User: What surface does the binder cover here? The target is a thioesterase domain-containing protein, and the binder is a 70-residue minibinder.

Target: MTPADHPLPRVETELEIPFHDIDMMEVAWHGHYVRYLEIARCRLLESIEYNYPQMKASGYAWPVIDLRIRYAAPIRFAQRIRIEARISEWEHRLKVDYTIRCADSGKRLTRAWTIQVAVGLNDQEMCLASPPSLLERLIAWQETRS

Starting binder: QPISPENQRLIEKARREVEEFARRNPGSPEAERLAERFGRALADSRSQQELRTALLQVILAVRRAAAEAQ

Co-folded model of the target and the binder:
């Protein structure tokens, strides 16, 4: 990557879907998808050193306030999936975009996003702009990957 | 209100990145918007914390624009 090509943080996470996630239609029950997204999001936040312990230490909670999951194709028994998670918005809210693919075929199965906002731990007020603690981690992550 | 040493460093960093983007993208409307945003960060911020946030946002915005211009 060149200095002018500063990507946004992104990670891939592989999961094998356990049998107990499978419903009577032999596909992963739609409610479990939130947990799959959370696993990938935690890996993403860890990669920028801004996971939940760092958020708390900086004085903020980051509740998920919105999400969307588009179930384009089912996840089936014993499938290995690969979840790409990437930060797409940071200025006023933390938006993470997700793509779930079959690990073996590369077929796209799911697209999703989550939105988190910073809430001050001391005053319980929602921040209108993302705090410097997030912005500094994004810049630091970019500069360590130059 | 004197500008903190940390914000002085951020101002210089943001200025360099805005100017480099403008040099690489002459006449670009995005380069003009980023320069104006940087100017507003300097002119309109009312505290060290507000200035710091605005400068960090300018740096990230320039970097996104540079990535998209490729």
């Amino acid at each position: 990557m060149t200095p002018a090509d500063h990507p946004l943080p992104r990670v891939e996470t592989e999961l094998e879907i356990p049998f107990h996630d499978i419903d009577m239609m032999e596909v992963a029950w739609h409610g479990h998808y939130v947990r799959y997204l959370e696993i990938a999001r935690c890996r993403l936040l860890e990669s920028i050193e801004y996971n939940y312990p760092q958020m708390k230490a900086s004085g903020y909670a980051w509740p998920v306030i919105d999400l969307r999951i588009r179930y384009a194709a089912p996840i089936r028994f014993a499938q290995r999936i690969r979840i790409e998670a990437r930060i797409s918005e940071w200025e006023h809210r933390l938006k993470v975009d997700y793509t779930i693919r079959c690990a073996d075929s590369g077929k796209r199965l799911t697209r999703a996003w989550t939105i988190q906002v910073a809430v001050g731990l001391n005053d319980q007020e929602m921040c209108l702009a993302s705090p410097p603690s997030l912005l500094e981690r994004l810049i630091a992550w970019q500069e360590t990957r130059s | 209100q004197p500008i903190s040493p940390e914000n002085q460093r951020l101002i210089e960093k943001a200025r360099r990145e805005v100017e480099e983007f403008a040099r690489r993208n002459p006449g670009s409307p995005e380069a003009e918007r980023l320069a104006e945003r940087f100017g507003r960060a300097l002119a309109d911020s009312r505290s060290q914390q507000e200035l710091r946030t605005a400068l960090l946002q300018v740096i990230l915005a320039v970097r996104r624009a540079a990535a998209e211009a490729q």

Expert: It covers a helical stretch of the target, from P132 to E143, and neighbouring loops, including W90 and E91. Hydrophobic residues such as L135, L138 and I139 are flanked by glutamates. The binder lays its third helix across this surface, with K13 and R37 reaching in from its other helices. Every structure and outcome discussed here is a computed estimate, with nothing measured.

User: What happens with R63Y, R64F and A66W, all in the binder's third helix?

Expert: This variant is expected to be a weaker binder than the start. Y63 still hydrogen-bonds to target E143 but cannot keep arginine's salt bridge. F64 touches target L8 and W90 but gives up a hydrogen bond to the backbone of target S88, while W66 reaches target P3 and H6. The added aromatic packing may not repay the lost polar contacts, though the edits cannot be judged separately.

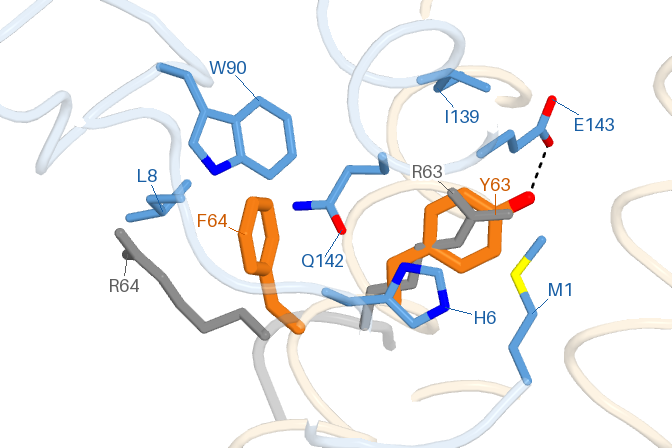
R63Y and R64F near target W90, Q142 and E143, with old side chains gray, new ones orange and target residues blue. Dashes in these pictures mark polar contacts in a single prediction; only those that persist from model to model count as bonds in the text.

User: And T53I?

Expert: Predicted binding is improved, so T53I is carried forward. In the third helix, threonine only grazes target A129, S130, P132 and L135, whereas isoleucine settles against P132. A nonpolar side chain probably suits the proline ring better than one bearing a hydroxyl.

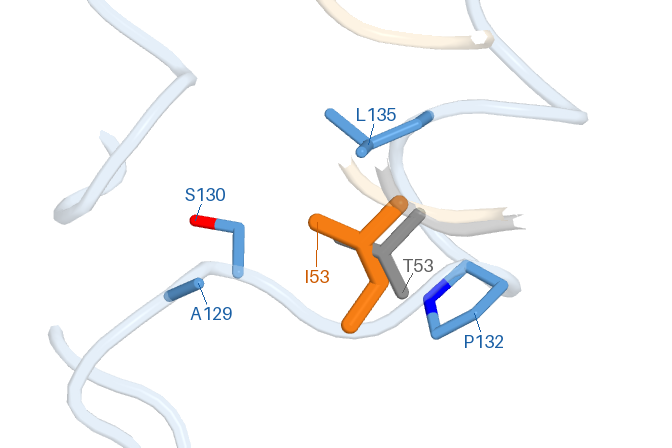
T53I beside target A129, S130, P132 and L135.

User: How about E20L, R37Y and L56N?

Expert: The variant is far less likely to bind, by the model, than the best design so far, and it has no reliable placement. Binder E20 has no steady contact to lose, but R37 pairs with target E91, and L56 nestles among target P132, L135, E136 and I139. Losing that charge pair and putting an amide in a hydrophobic site could both contribute.

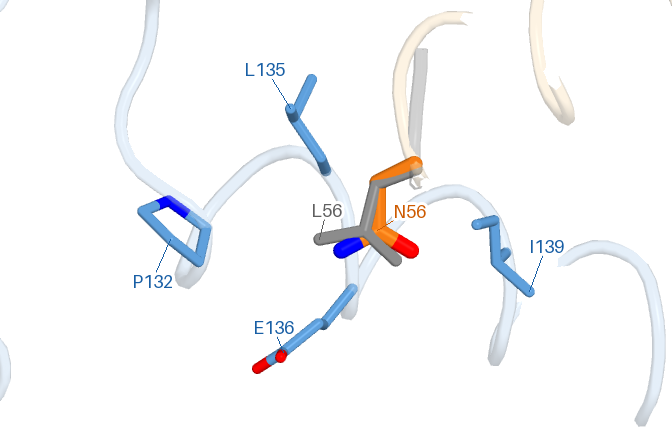
L56N near target P132, L135, E136 and I139, with the variant laid onto the earlier design's pose.

User: What do E6A, A61R and R63N do?

Expert: They are expected to reduce affinity greatly. Binder position 6 stays out of the interface, and R61 gains a salt bridge to target E91. N63 keeps the hydrogen bond to target Q142 but loses the salt bridge to E143, and binder R64 lets go of target S88. One new charge pair does not rescue the combination.

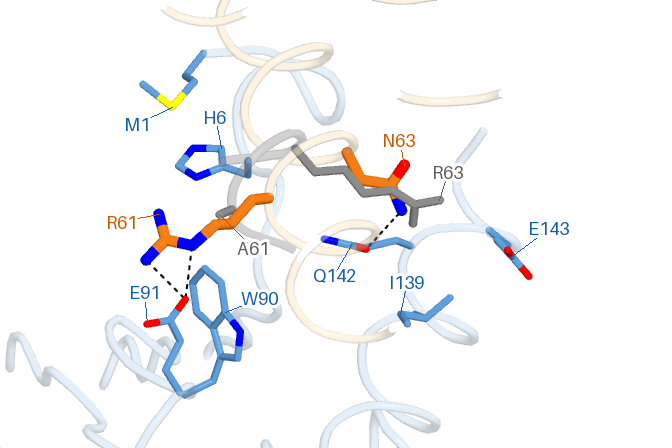
R63N and A61R with target W90, E91, Q142 and E143.

User: What about R63N alone?

Expert: It is predicted to bind more weakly, though the drop is smaller. The short, neutral asparagine again holds target Q142 without engaging H6 or E143, and binder R64 again loses its hydrogen bond. This suggests that position 63 benefits from reach and positive charge. The contacts do not explain why the triple variant falls further.

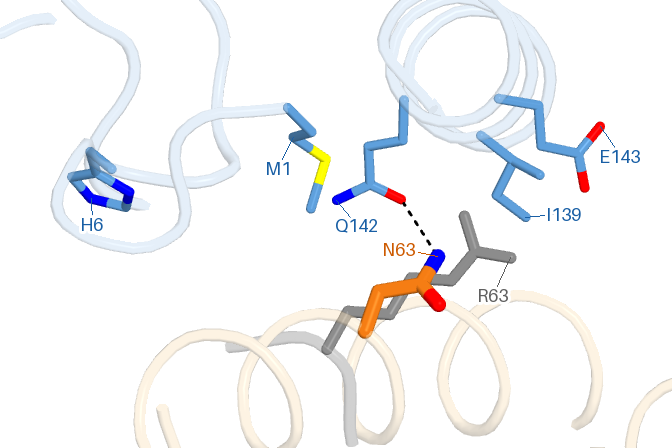
R63N near target H6, Q142 and E143.

User: Then E17D, L60T and R63P?

Expert: Predicted binding is sharply reduced, with no dependable pose. In the best design so far, E17 sits near the like charge of target E143, L60 rests on target W90, L135, L138 and I139, and R63 pairs with E143. Threonine would fill leucine's place poorly, and proline removes a charge and tends to disrupt helices. Either could be responsible.

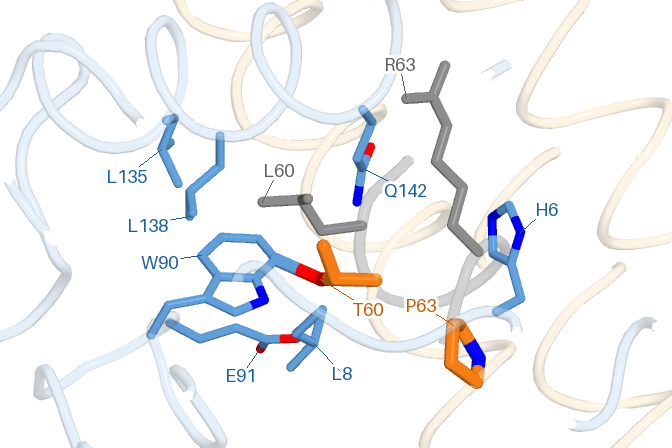
L60T and R63P near target W90, L135, L138 and Q142.

User: How does a variant with Q57R, L60Q and Q70I fare?

Expert: It is expected to be a much weaker binder, and its position on the target is uncertain. The edits replace Q57, which hydrogen-bonds to the backbone of target E91, the terminal Q70, which touches target P3 and A4, and L60. A polar group facing the target's hydrophobic patch from position 60 is a plausible cause, but it is not isolated.

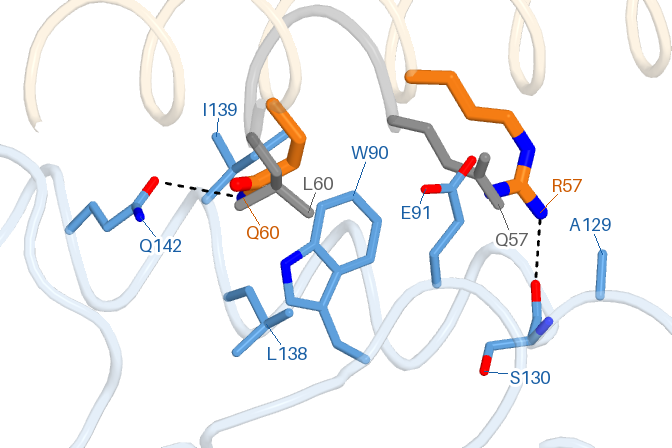
L60Q and Q57R near target W90, E91, L138 and I139.

User: What does L56I do?

Expert: This single edit is predicted to make binding far weaker, and no convincing pose emerges. Isoleucine is as hydrophobic as leucine, but it branches next to the backbone and favors helices less. The site among target P132, L135, E136 and I139 appears to need leucine's shape, which would also fit the L56N variant.

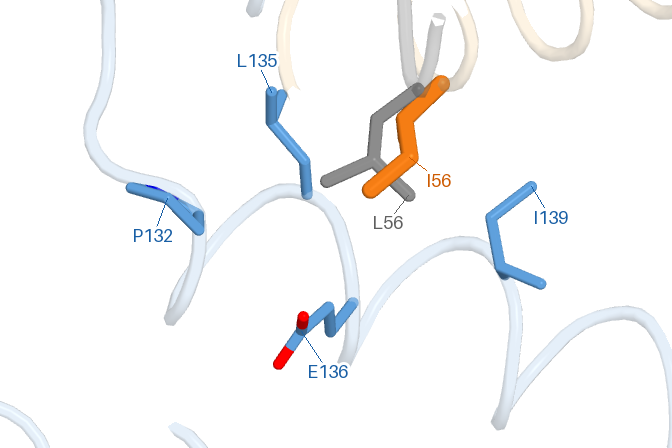
L56I among target P132, L135, E136 and I139.

User: And R37K, in the binder's second helix?

Expert: The model finds it less likely to bind. Both side chains form a salt bridge with target E91, so the contacts do not explain the difference. Arginine's longer reach and broader charged group may make the better pairing.

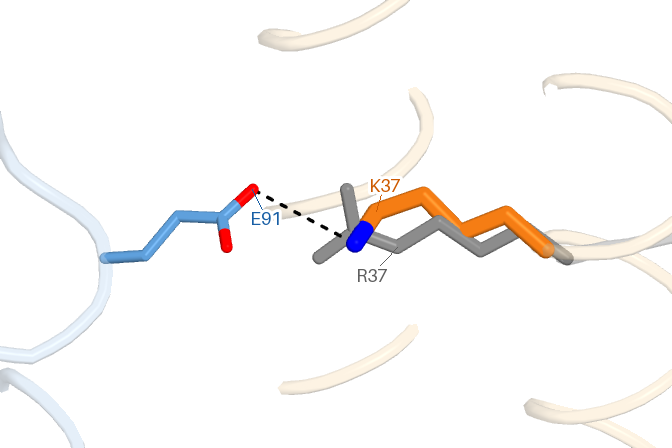
R37K opposite target E91.

User: What comes of R64Q?

Expert: Predicted binding is essentially unchanged, and the edit is not kept. Glutamine loses arginine's hydrogen bond to target S88 and only brushes W90. Binder Q57 picks up contact with target W90 while losing its hydrogen bond to E91. Those hydrogen bonds seem dispensable here, or the new packing offsets them.

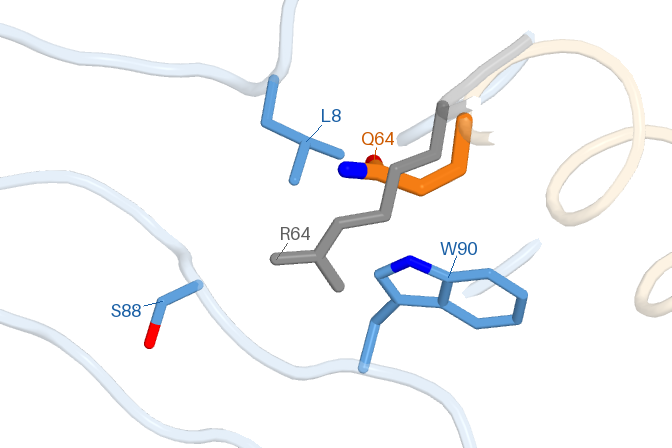
R64Q near target L8, S88 and W90.

User: Suppose the edits are I53L, Q57E and R64N?

Expert: Together they are expected to reduce affinity substantially. L53 still touches target P132, and N64 makes only a glancing contact with target L8. E57 replaces a hydrogen bond to target E91 with a negative charge beside that glutamate. Repulsion is a likely contributor, although the edits are not separated.

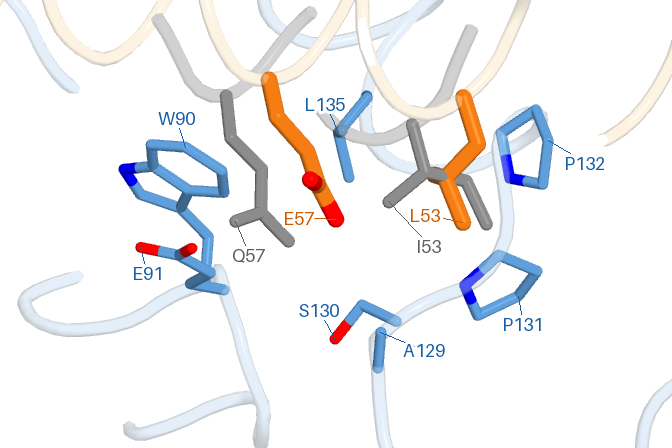
I53L and Q57E near target E91, P132 and L135.

User: What about N25F, A61R and R64Q?

Expert: This variant is predicted to bind more tightly, and all three edits are carried forward. Binder position 25, in a loop, has no steady target contact either way. Q64 again just skims target W90, and binder Q57 loses its hydrogen bond. Where alanine makes no lasting contact, R61 lies against target W90 and forms a salt bridge with E91. Since R64Q alone is neutral, R61 is a plausible source of the gain, but it is never tested alone and also appears in the much weaker variant with E6A and R63N.

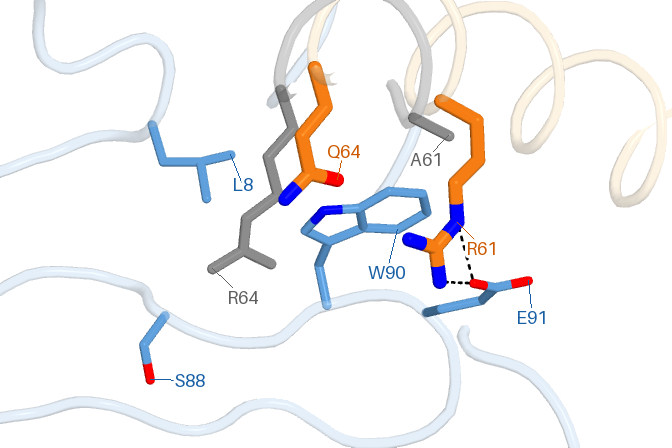
R64Q and A61R with target L8, S88, W90 and E91.

User: How do Q57Y, R61N and E68F compare with that?

Expert: The variant is much less likely to bind, by the model. Y57 gains hydrogen bonds to the backbone of target E91 and S130, but N61 gives up the salt bridge and most of the contact with target W90. F68 loses a faint contact with target M1. The missing charge pair may matter, as may the bulk at position 57.

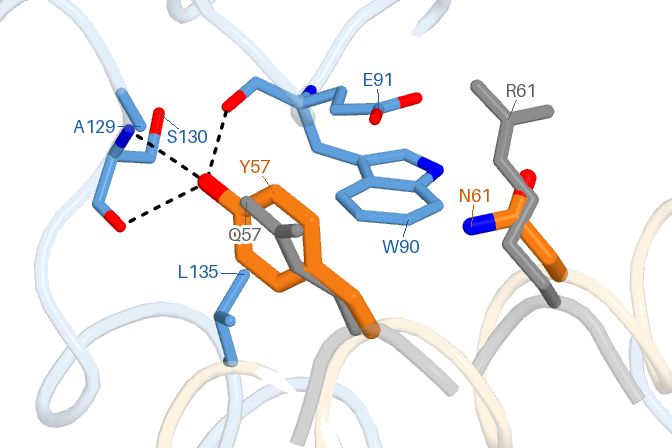
Q57Y and R61N near target W90, E91, S130 and L135.

User: And I53L, R63W and A67Y?

Expert: Predicted binding is reduced. L53 stays on target P132, while W63 and Y67 spread onto the target's N-terminal residues, including P3 and P7. W63 retains a hydrogen bond to target Q142 but has no salt bridge to E143. As with the earlier aromatic variant, extra contact near the terminus may be a poor trade for that charge.

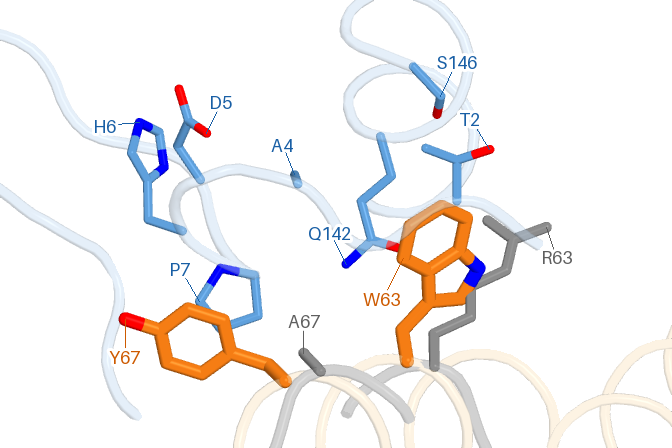
R63W and A67Y near target H6, P7 and Q142.

User: What happens with L60M, R63K and Q70N?

Expert: They are expected to enhance affinity, and this variant becomes the best design so far. M60 keeps target W90, L138 and I139, exchanging L135 for Q142. K63 preserves the salt bridge to target E143 and lies along I139 and Q142, while N70 has no steady contact. Binder Q64 now hydrogen-bonds to target W90 and touches L8, and binder E68 meets target P7. Flexible side chains of the same chemical character may let the helix seat more closely.

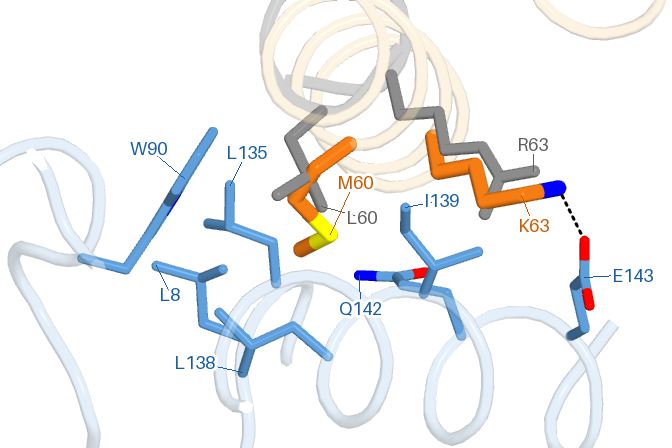
L60M and R63K with target W90, L138, I139, Q142 and E143.

User: What does Q57Y do by itself?

Expert: It is expected to give a far weaker binder. Glutamine simply rests against target E91, whereas tyrosine also touches W90 and L135 and hydrogen-bonds to the backbone of E91 and S130. These richer contacts do not explain the loss. The ring may be too bulky for the site, which would fit both Y57 variants.

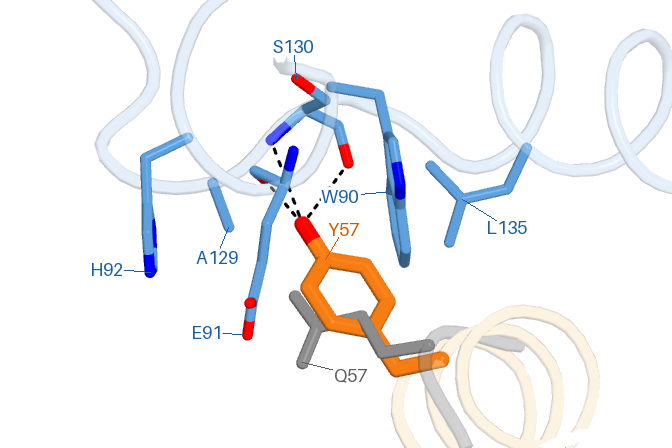
Q57Y among target W90, E91, S130 and L135.

User: How about R52L, in the third helix?

Expert: Predicted binding stays about the same, so R52 remains. Leucine keeps the contact with target P132 and drops the salt bridge to E136. That charge pair apparently adds little that leucine's packing cannot replace.

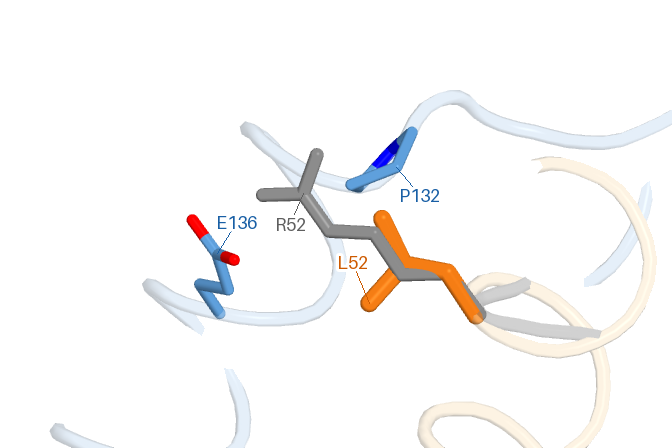
R52L beside target P132 and E136.

User: And K63R?

Expert: Restoring arginine is predicted to make the design bind more weakly. It keeps the salt bridge to target E143 and regains a hydrogen bond to Q142, but loses lysine's packing on I139. Binder M60 also loses target Q142, and binder Q64 loses target L8 and W90. Lysine is therefore favored in this setting, perhaps because its slimmer tip lets neighbouring residues fit.

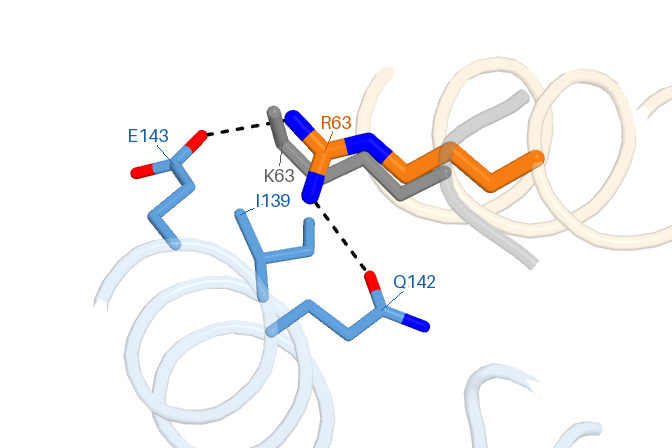
K63R near target I139, Q142 and E143.

User: Which design is best overall?

Expert: The one carrying N25F, T53I, L60M, A61R, R63K, R64Q and Q70N. It is expected to be a much stronger binder than the start, and its interface is predicted with confidence.

Final binder: QPISPENQRLIEKARREVEEFARRFPGSPEAERLAERFGRALADSRSQQELRIALLQVIMRVKQAAAEAN

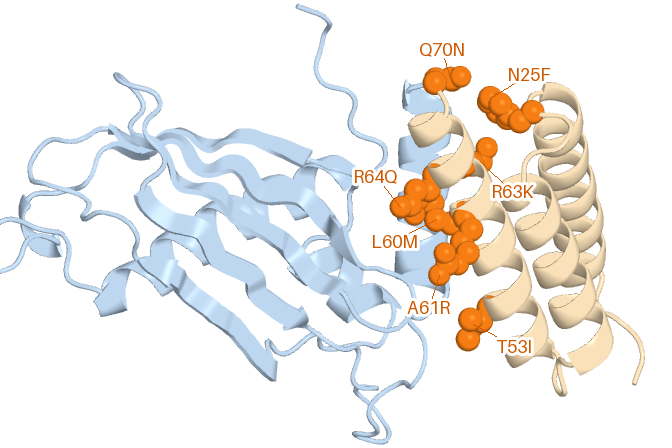
The final complex, with the target pale blue, the binder pale orange and side chains that differ from the start shown as orange spheres.

User: So what does this target want from a binder?

Expert: The predictions favor a helix with a closely fitted hydrophobic face. On the binder, that means isoleucine at 53 against target P132, leucine at 56 against target L135 and I139, I59 also on I139, and methionine or leucine at 60 reaching target W90 and L138.

Around that face, they favor positive charge: arginine at binder position 37, and probably at 61, for target E91, and lysine at 63 for target E143. Glutamine suits position 57, while 52 tolerates leucine and 64 tolerates glutamine.

They disfavor isoleucine at 56, tyrosine at 57 and loss of the charge at 63. On the less certain evidence of combined edits, it is also best to avoid polar residues at 56 or 60, an acid at 57, proline within the helix and large aromatics facing the target's N-terminus.